# Fitting a minibinder to a DUF721 protein

The surface covered by this binder ran from a proline-rich loop near the target's N-terminus, along a leucine-lined helix, to a charged patch near the C-terminus. The target was a DUF721 domain-containing protein from Planctopirus, possibly a single domain of it. The binder was a 92-residue minibinder with a leading loop and two helices.

Target sequence: MSDDPPPRQLGDVLAQLMQLRGYSQIQEDDRLRSAWKQVVPAAYSTLTRPAKISRGVLQVYVSHPAALSELSAFHQKPIVENLQKILPELKLKDIKFRLG

Starting binder: NNNLGGASPNETPEQRRIRRAAVRRKIKIQKMPVAVLIDSMKANARAIRRNRRKGSPGALREARRLTRVYRAMAKELRKELKILAKLYAALN

The predicted pose of the binder on its target:
Amino acid sequence: MSDDPPPRQLGDVLAQLMQLRGYSQIQEDDRLRSAWKQVVPAAYSTLTRPAKISRGVLQVYVSHPAALSELSAFHQKPIVENLQKILPELKLKDIKFRLG
Amino acid sequence: NNNLGGASPNETPEQRRIRRAAVRRKIKIQKMPVAVLIDSMKANARAIRRNRRKGSPGALREARRLTRVYRAMAKELRKELKILAKLYAALN
Repeated sequence: MSDDPPPRQLGDVLAQLMQLRGYSQIQEDDRLRSAWKQVVPAAYSTLTRPAKISRGVLQVYVSHPAALSELSAFHQKPIVENLQKILPELKLKDIKFRLG
Repeated sequence: NNNLGGASPNETPEQRRIRRAAVRRKIKIQKMPVAVLIDSMKANARAIRRNRRKGSPGALREARRLTRVYRAMAKELRKELKILAKLYAALN
């Protein structure tokens, strides 16, 4: 009687690869969220959530129009600079704040 | 997210250290799908050999089916190895 693991169906292997890719994405998202909490002013921490980066631009959703205006006008540049220091691998260029 | 983390112009030594640490973590994670595929291909290869030794028409049909699966896994492994190679290059 053999103890050898049985051959695997292709679909099962591909599903496991998709799960591993999902785990990797969750870990990258956690790094970004932790860094965001470090750089965003405390008053805005619960009003903002970072989303995806596309072409060096981080999208950030803001739940209140007044917070959107303040972040865009006065905080955008310092936040970008601080994120560039703690996450240099992201090669961040800019942040876009959006109501959401 | 396919950002592999290669060096930027004017990188400071501290930024280089942080970037390289992030790339090493990505390498560790990328080794997981590579290991899954290698282990799965080994199991299929053993089953292929066993069926070929049996030699019955059903066993030979199963060996041919398993060979097609093995080849599909090899194609996926080449993709994952290319990603891993790019990550190692990004350490420079």

Every structure and effect described here came from computational prediction, not from measurement. A script chose the swaps, all on the binder, and each variant was compared with the incumbent, the best design up to that point.

## 1. E76->K

E76, on the binder's second helix, lay against target L14. With lysine there, the variant ranked far lower, and no reliable bound arrangement emerged. Reversing the charge may have been costly opposite an arginine-bearing target helix, although the leucine contact alone did not explain it.

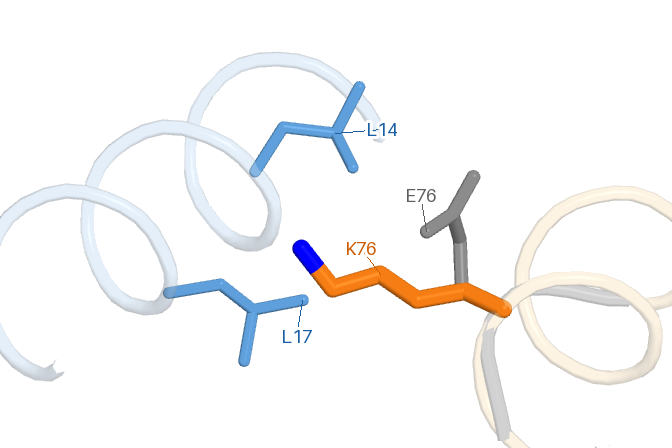
E76->K laid onto the earlier pose near target L14 and L17, with the old side chain gray, the new one orange and target residues blue. In every panel, a dashed line is a polar contact in that particular model; some don't hold up in repeat predictions, and the text doesn't count them.

## 2. A47->E

On the first helix, A47 rested on target P7. The predicted effect of glutamate was strongly negative, leaving the complex uncertain. A longer, charged side chain probably fitted poorly against the nonpolar proline ring.

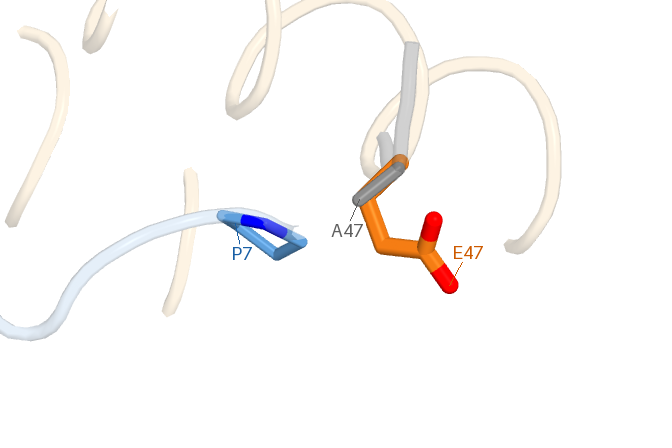
A47->E beside target P7.

## 3. I29->Y

I29, midway along the first helix, touched target S24. Tyrosine was predicted to be tolerated, with no real change in rank, so isoleucine stayed. The new side chain kept S24 and hydrogen-bonded to target Q27, a bond that may have been worth little in competition with water.

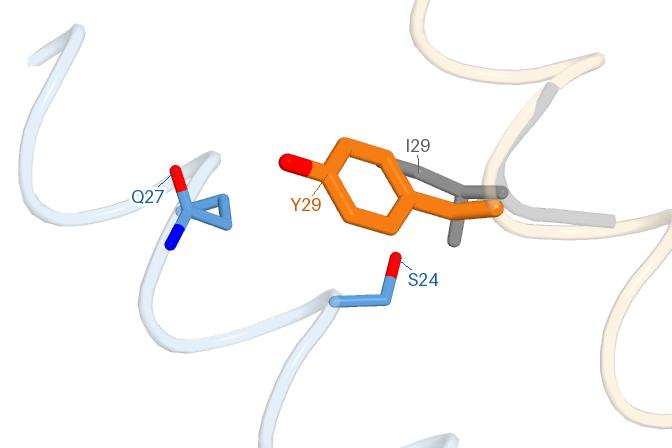
I29->Y with target S24 and Q27.

## 4. S40->F

S40 of the first helix only grazed target R8 and V13. Phenylalanine was predicted to be severely damaging, and the binder could not be placed with confidence. The gap that held serine was likely too narrow for a ring.

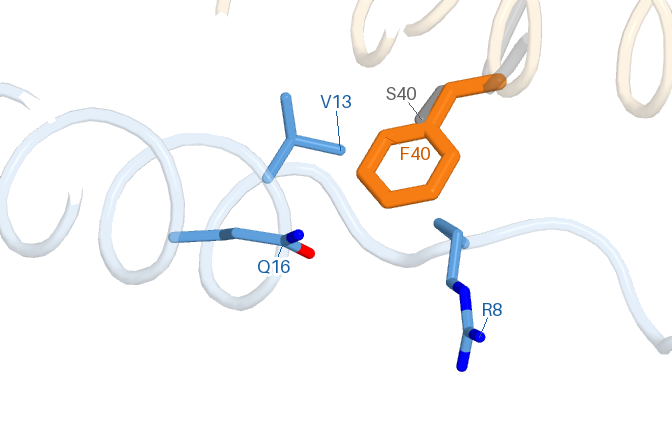
S40->F among target R8, V13 and Q16.

## 5. V36->R/R50->Q/E80->Q

Binder V36 sat against target Q16 and L17, R50 had no consistent partner, and E80 formed a salt bridge with target R21. The variant ranked much lower and yielded no dependable complex. Forcing arginine against a leucine or removing the salt bridge could each have hurt, but the swaps were not separated.

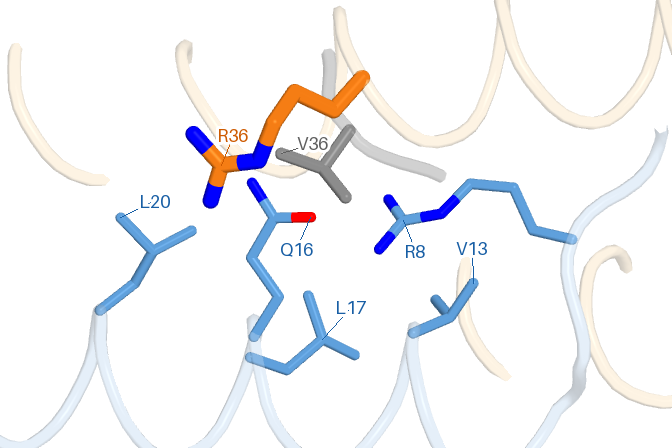
V36->R laid onto the earlier pose near target V13, Q16, L17 and L20.

## 6. A43->I

A43, on the first helix, brushed target P5, P6 and P7. Isoleucine ranked higher, and this variant became the incumbent. I43 settled against target P5 and R8, while binder N44 gained contact with R8. The branched side chain seemed to fill space that alanine had left empty, with the proline ring and arginine stem offering nonpolar surface.

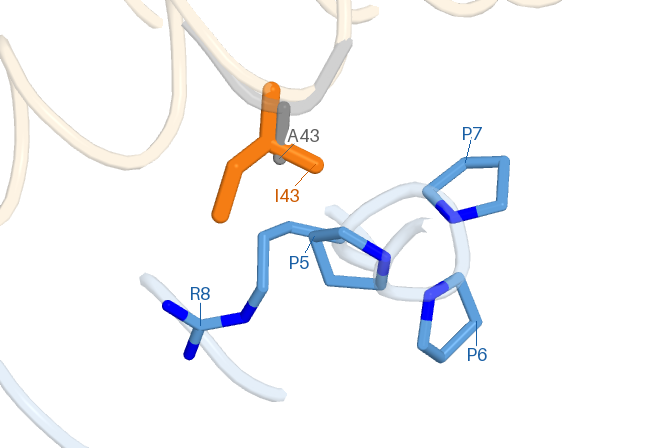
A43->I along target P5, P6, P7 and R8.

## 7. I18->K/P33->M/M73->L

Binder I18 touched target P88, P33 touched L20, and M73 touched V13. Together the swaps had a positive predicted effect, and all three were carried forward.

K18 kept P88 and hydrogen-bonded to the backbone of target K85. M33 spread across target L17, L20 and R21, and L73 reached both L10 and V13. Binder R25 gained salt bridges to target E28 and E89, although binder R19 lost touch with E89. Broader nonpolar coverage, the new polar contacts or removing a proline from a helix might each have helped, so no single swap could take the credit.

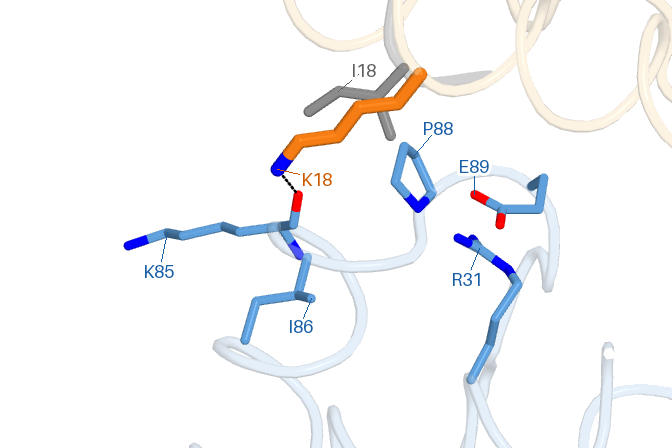
I18->K near target K85, P88 and E89.

## 8. M32->W/A72->W/L73->Y

Binder M32 leaned on target L20, A72 on L10, and L73 on L10 and V13. The three aromatics were predicted to be highly damaging, with no trustworthy placement of the binder. Their combined bulk probably crowded the target helix.

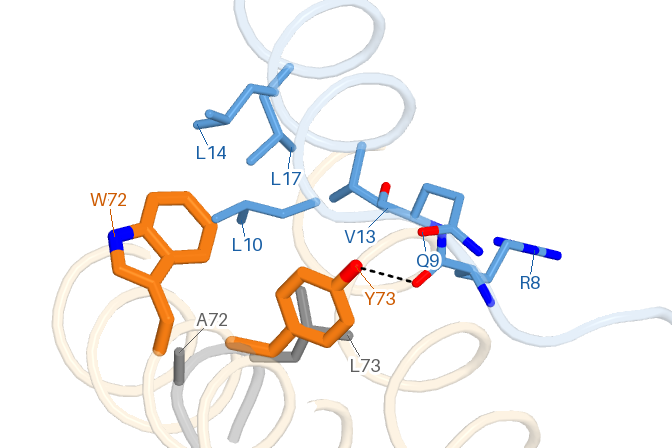
A72->W and L73->Y around target L10, V13 and L14.

## 9. R25->Y/R46->A/L73->Y

Binder R25 paired with target E28 and E89 while lying against the like-charged R31. R46 had no stable contact in this incumbent, and L73 covered target L10 and V13. The variant ranked lower.

Y73 kept both contacts and hydrogen-bonded to the backbone of target R8, Q9 and L10, so tyrosine could be accommodated there. Y25, however, touched only target Q27, and binder K18 and A22 lost their hold on the C-terminal patch. Those losses may have outweighed the gains, which included a salt bridge from binder K26 to target E28.

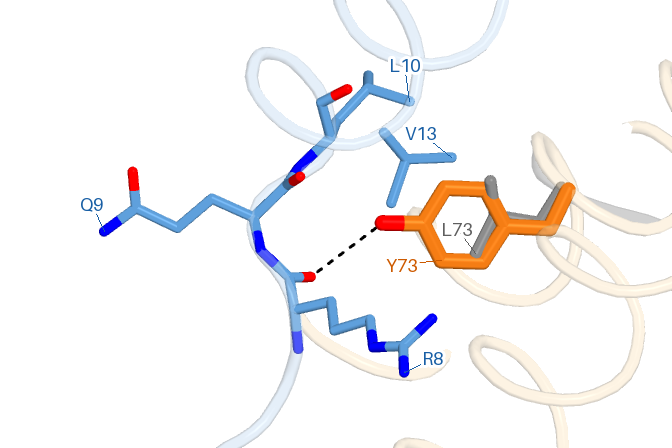
L73->Y with target R8, Q9, L10 and V13.

## 10. I29->F/M33->K/R50->Q

By now binder I29 touched target L20, Y23 and S24, M33 spanned L17, L20 and R21, and R50 had a salt bridge to D4. The predicted effect was sharply negative, and the bound arrangement was unresolved. Lysine facing two leucines and an arginine was a plausible cause, as was the lost salt bridge. The ring at 29 seemed less suspect, since tyrosine had been tolerated.

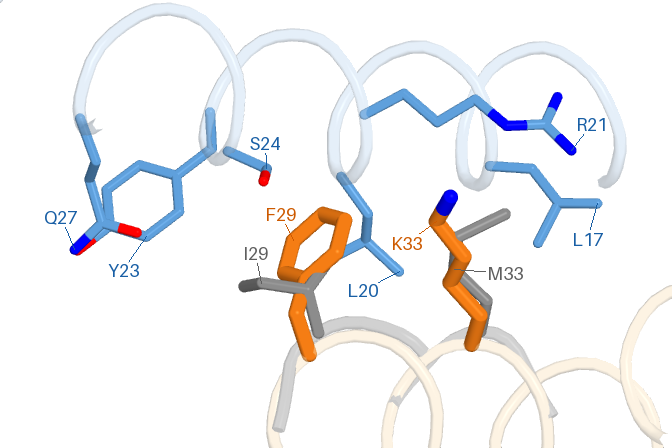
I29->F and M33->K laid onto the earlier pose near target L17, L20, R21 and S24.

## 11. Q15->L

Q15, early in the first helix, lay on target P88. Leucine was predicted to be advantageous and joined the incumbent. It contacted both P88 and target K85, probably matching the proline ring and lysine stem better than a polar amide had. In the binder's loop, A7 and S8 also gained hydrogen bonds to target K91.

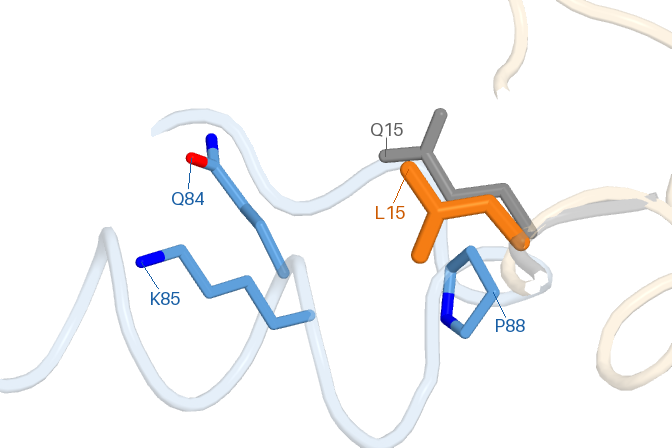
Q15->L beside target Q84, K85 and P88.

## 12. N1->D/G5->A/I29->L

In the binder's loop, N1 had no lasting partner and G5 skimmed target E89 and K91, while helical I29 touched target L20, Y23 and S24. The variant ranked about level and was not kept. L29 retained L20 and S24, A5 grazed K91, and D1 stayed free. Binder A7 and S8 lost their bonds to K91, suggesting that those were not essential.

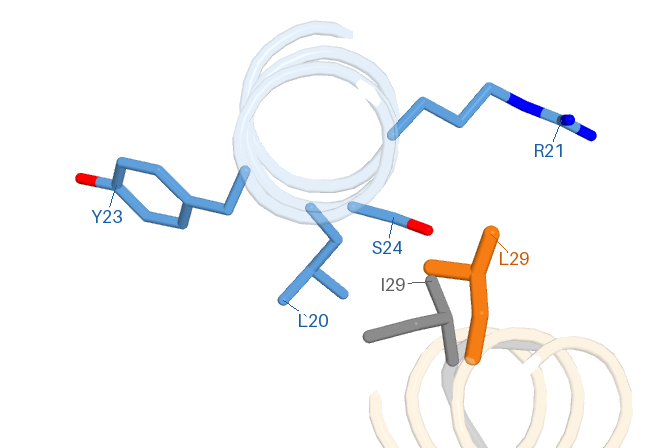
I29->L near target L20, Y23 and S24.

## 13. A22->D

A22 of the first helix nestled against target E89. Aspartate ranked far lower. It formed a salt bridge with target R31 but also put a negative charge beside E89, and binder A7 and L15 each lost a contact. Repulsion between the two acids likely cost more than the bridge returned.

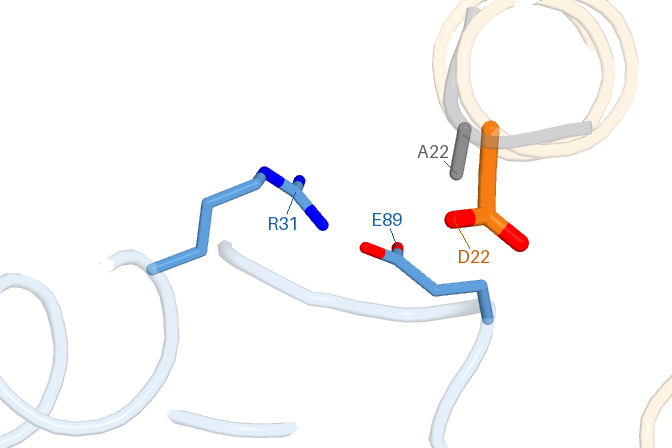
A22->D with target R31 and E89.

## 14. S40->A

In this incumbent, binder S40 hydrogen-bonded to target R8 and touched both R8 and V13. The predicted effect of alanine was negative. A40 still touched both residues but could not make the bond, and binder R25 lost its bridge to target E89. Taken with the phenylalanine result, this suggested a site suited to a small hydroxyl-bearing side chain.

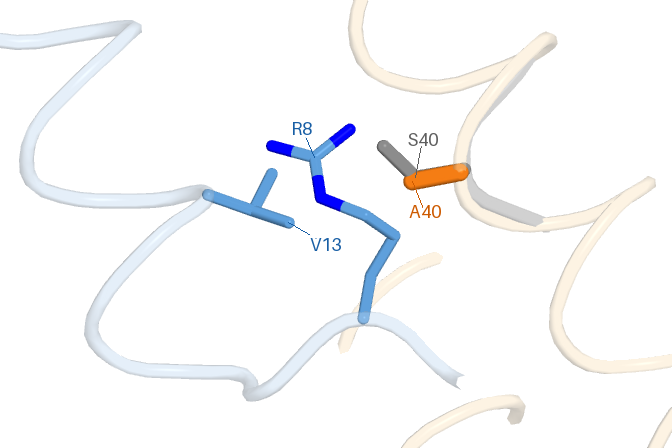
S40->A next to target R8 and V13.

## 15. L37->F/A47->N/I83->M

Binder L37 met target L17, A47 met P7, and I83 had no regular contact. The combination was predicted to be very damaging. F37 added target V13, N47 kept P7 and bonded to the backbone of target P5, and M83 remained uninvolved. Meanwhile binder I29 lost target L20, and E76 lost L17. The larger side chains may have disturbed the neighboring fit, though none was tested alone.

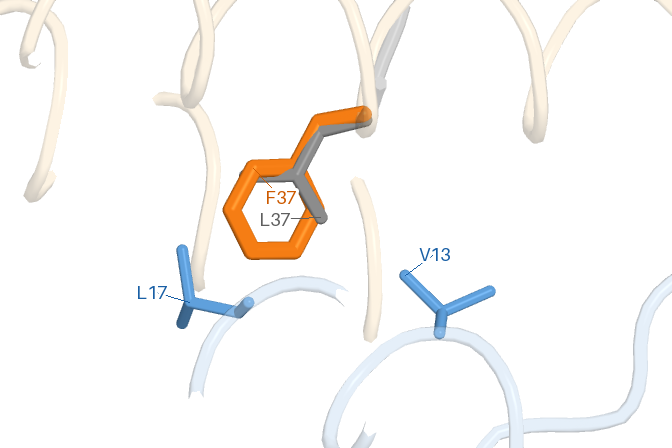
L37->F against target V13 and L17.

## 16. L73->G

L73 anchored the second helix against target L10 and V13. With glycine, the design ranked lower. Both contacts vanished, as did the bond from binder S40 to target R8 and the contact of binder N44 with target P7. Glycine presumably left a hollow, and it also tends to destabilize helices.

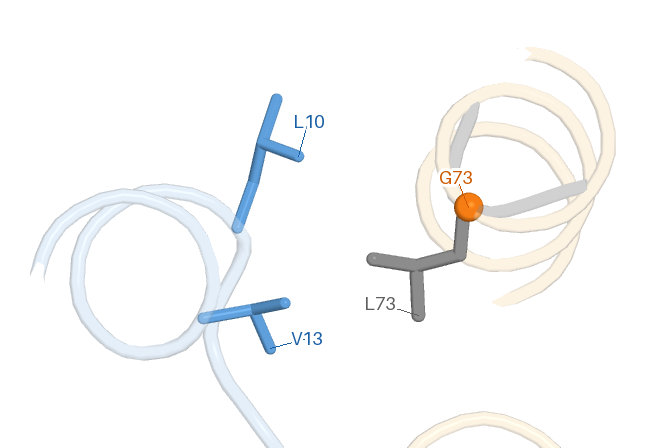
L73->G opposite target L10 and V13.

## 17. V69->S

One turn earlier on that helix, V69 touched target L10. The predicted effect of serine was neutral, and valine was retained. S69 made only glancing contact with target R8 and L10, perhaps at little cost because binder A72 and L73 also covered L10.

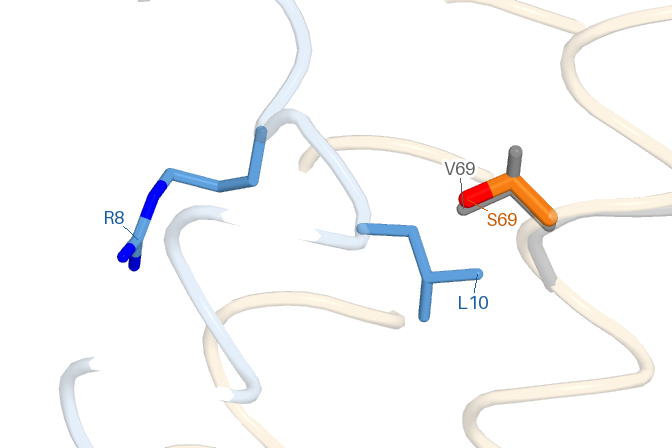
V69->S near target R8 and L10.

## 18. S8->D/R24->L/M33->K

Binder S8 hydrogen-bonded to target K91, R24 had no persistent partner, and M33 lay across target L17, L20 and R21. This variant ranked far below the incumbent.

Neither D8 nor L24 held a target contact, and K33 kept the leucines but lost R21. Binder G6 and A7 let go of K91, and R46 lost a salt bridge to target D4, although binder K26 gained one to E28. Both variants containing K33 had fared badly, which cast suspicion on that charge without isolating it.

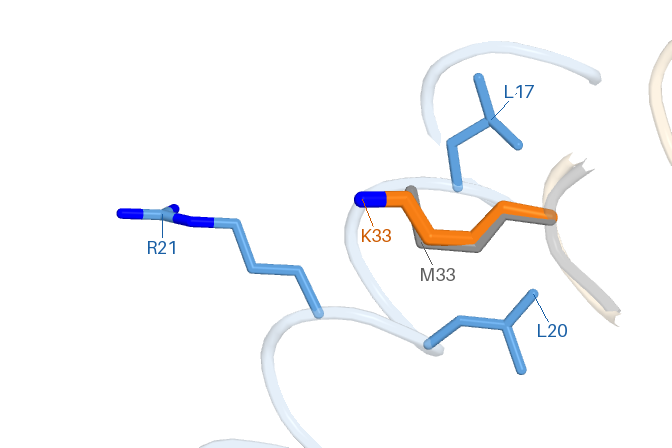
M33->K facing target L17, L20 and R21.

## The resulting design

The best design carried Q15->L/I18->K/P33->M/A43->I/M73->L. It ranked far higher than the start, and its interface was predicted with confidence.

Final binder: NNNLGGASPNETPELRRKRRAAVRRKIKIQKMMVAVLIDSMKINARAIRRNRRKGSPGALREARRLTRVYRALAKELRKELKILAKLYAALN

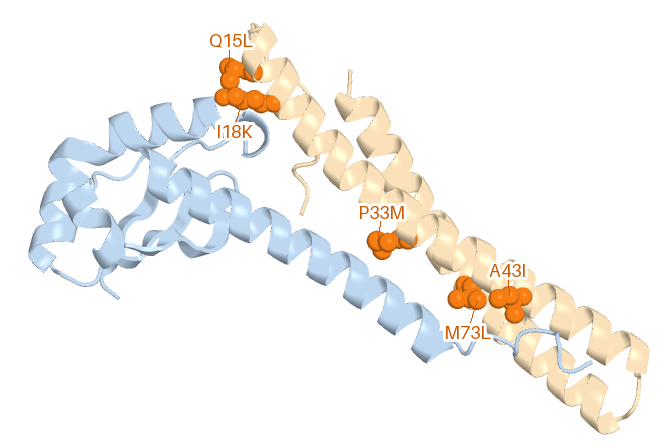
The final complex, with the target pale blue, the binder pale orange and the changed side chains as orange spheres.

## What this target wanted

Along the target's L10, V13, L17 and L20, the predictions favored medium-sized nonpolar side chains: binder M32, M33, V36, L37 and L73. Of these, only position 73 was tested alone. Positions 29 and 69 were more forgiving.

At the target's N-terminal loop, they favored isoleucine at binder 43, a hydrogen-bonding serine at 40 and alanine at 47. At the C-terminal patch, they favored leucine at binder 15 against target K85 and P88, and alanine at 22 beside E89. Binder K18 and R25 added polar contacts there, while R46 and R50 paired with target D4 and E80 with target R21, though none of these was tested individually.

The predictions argued against acids at binder 22 or 47, lysine at 76, a ring at 40 and glycine at 73. Less directly, they also disfavored positive charge at 33 or 36 and several added aromatics along the target helix.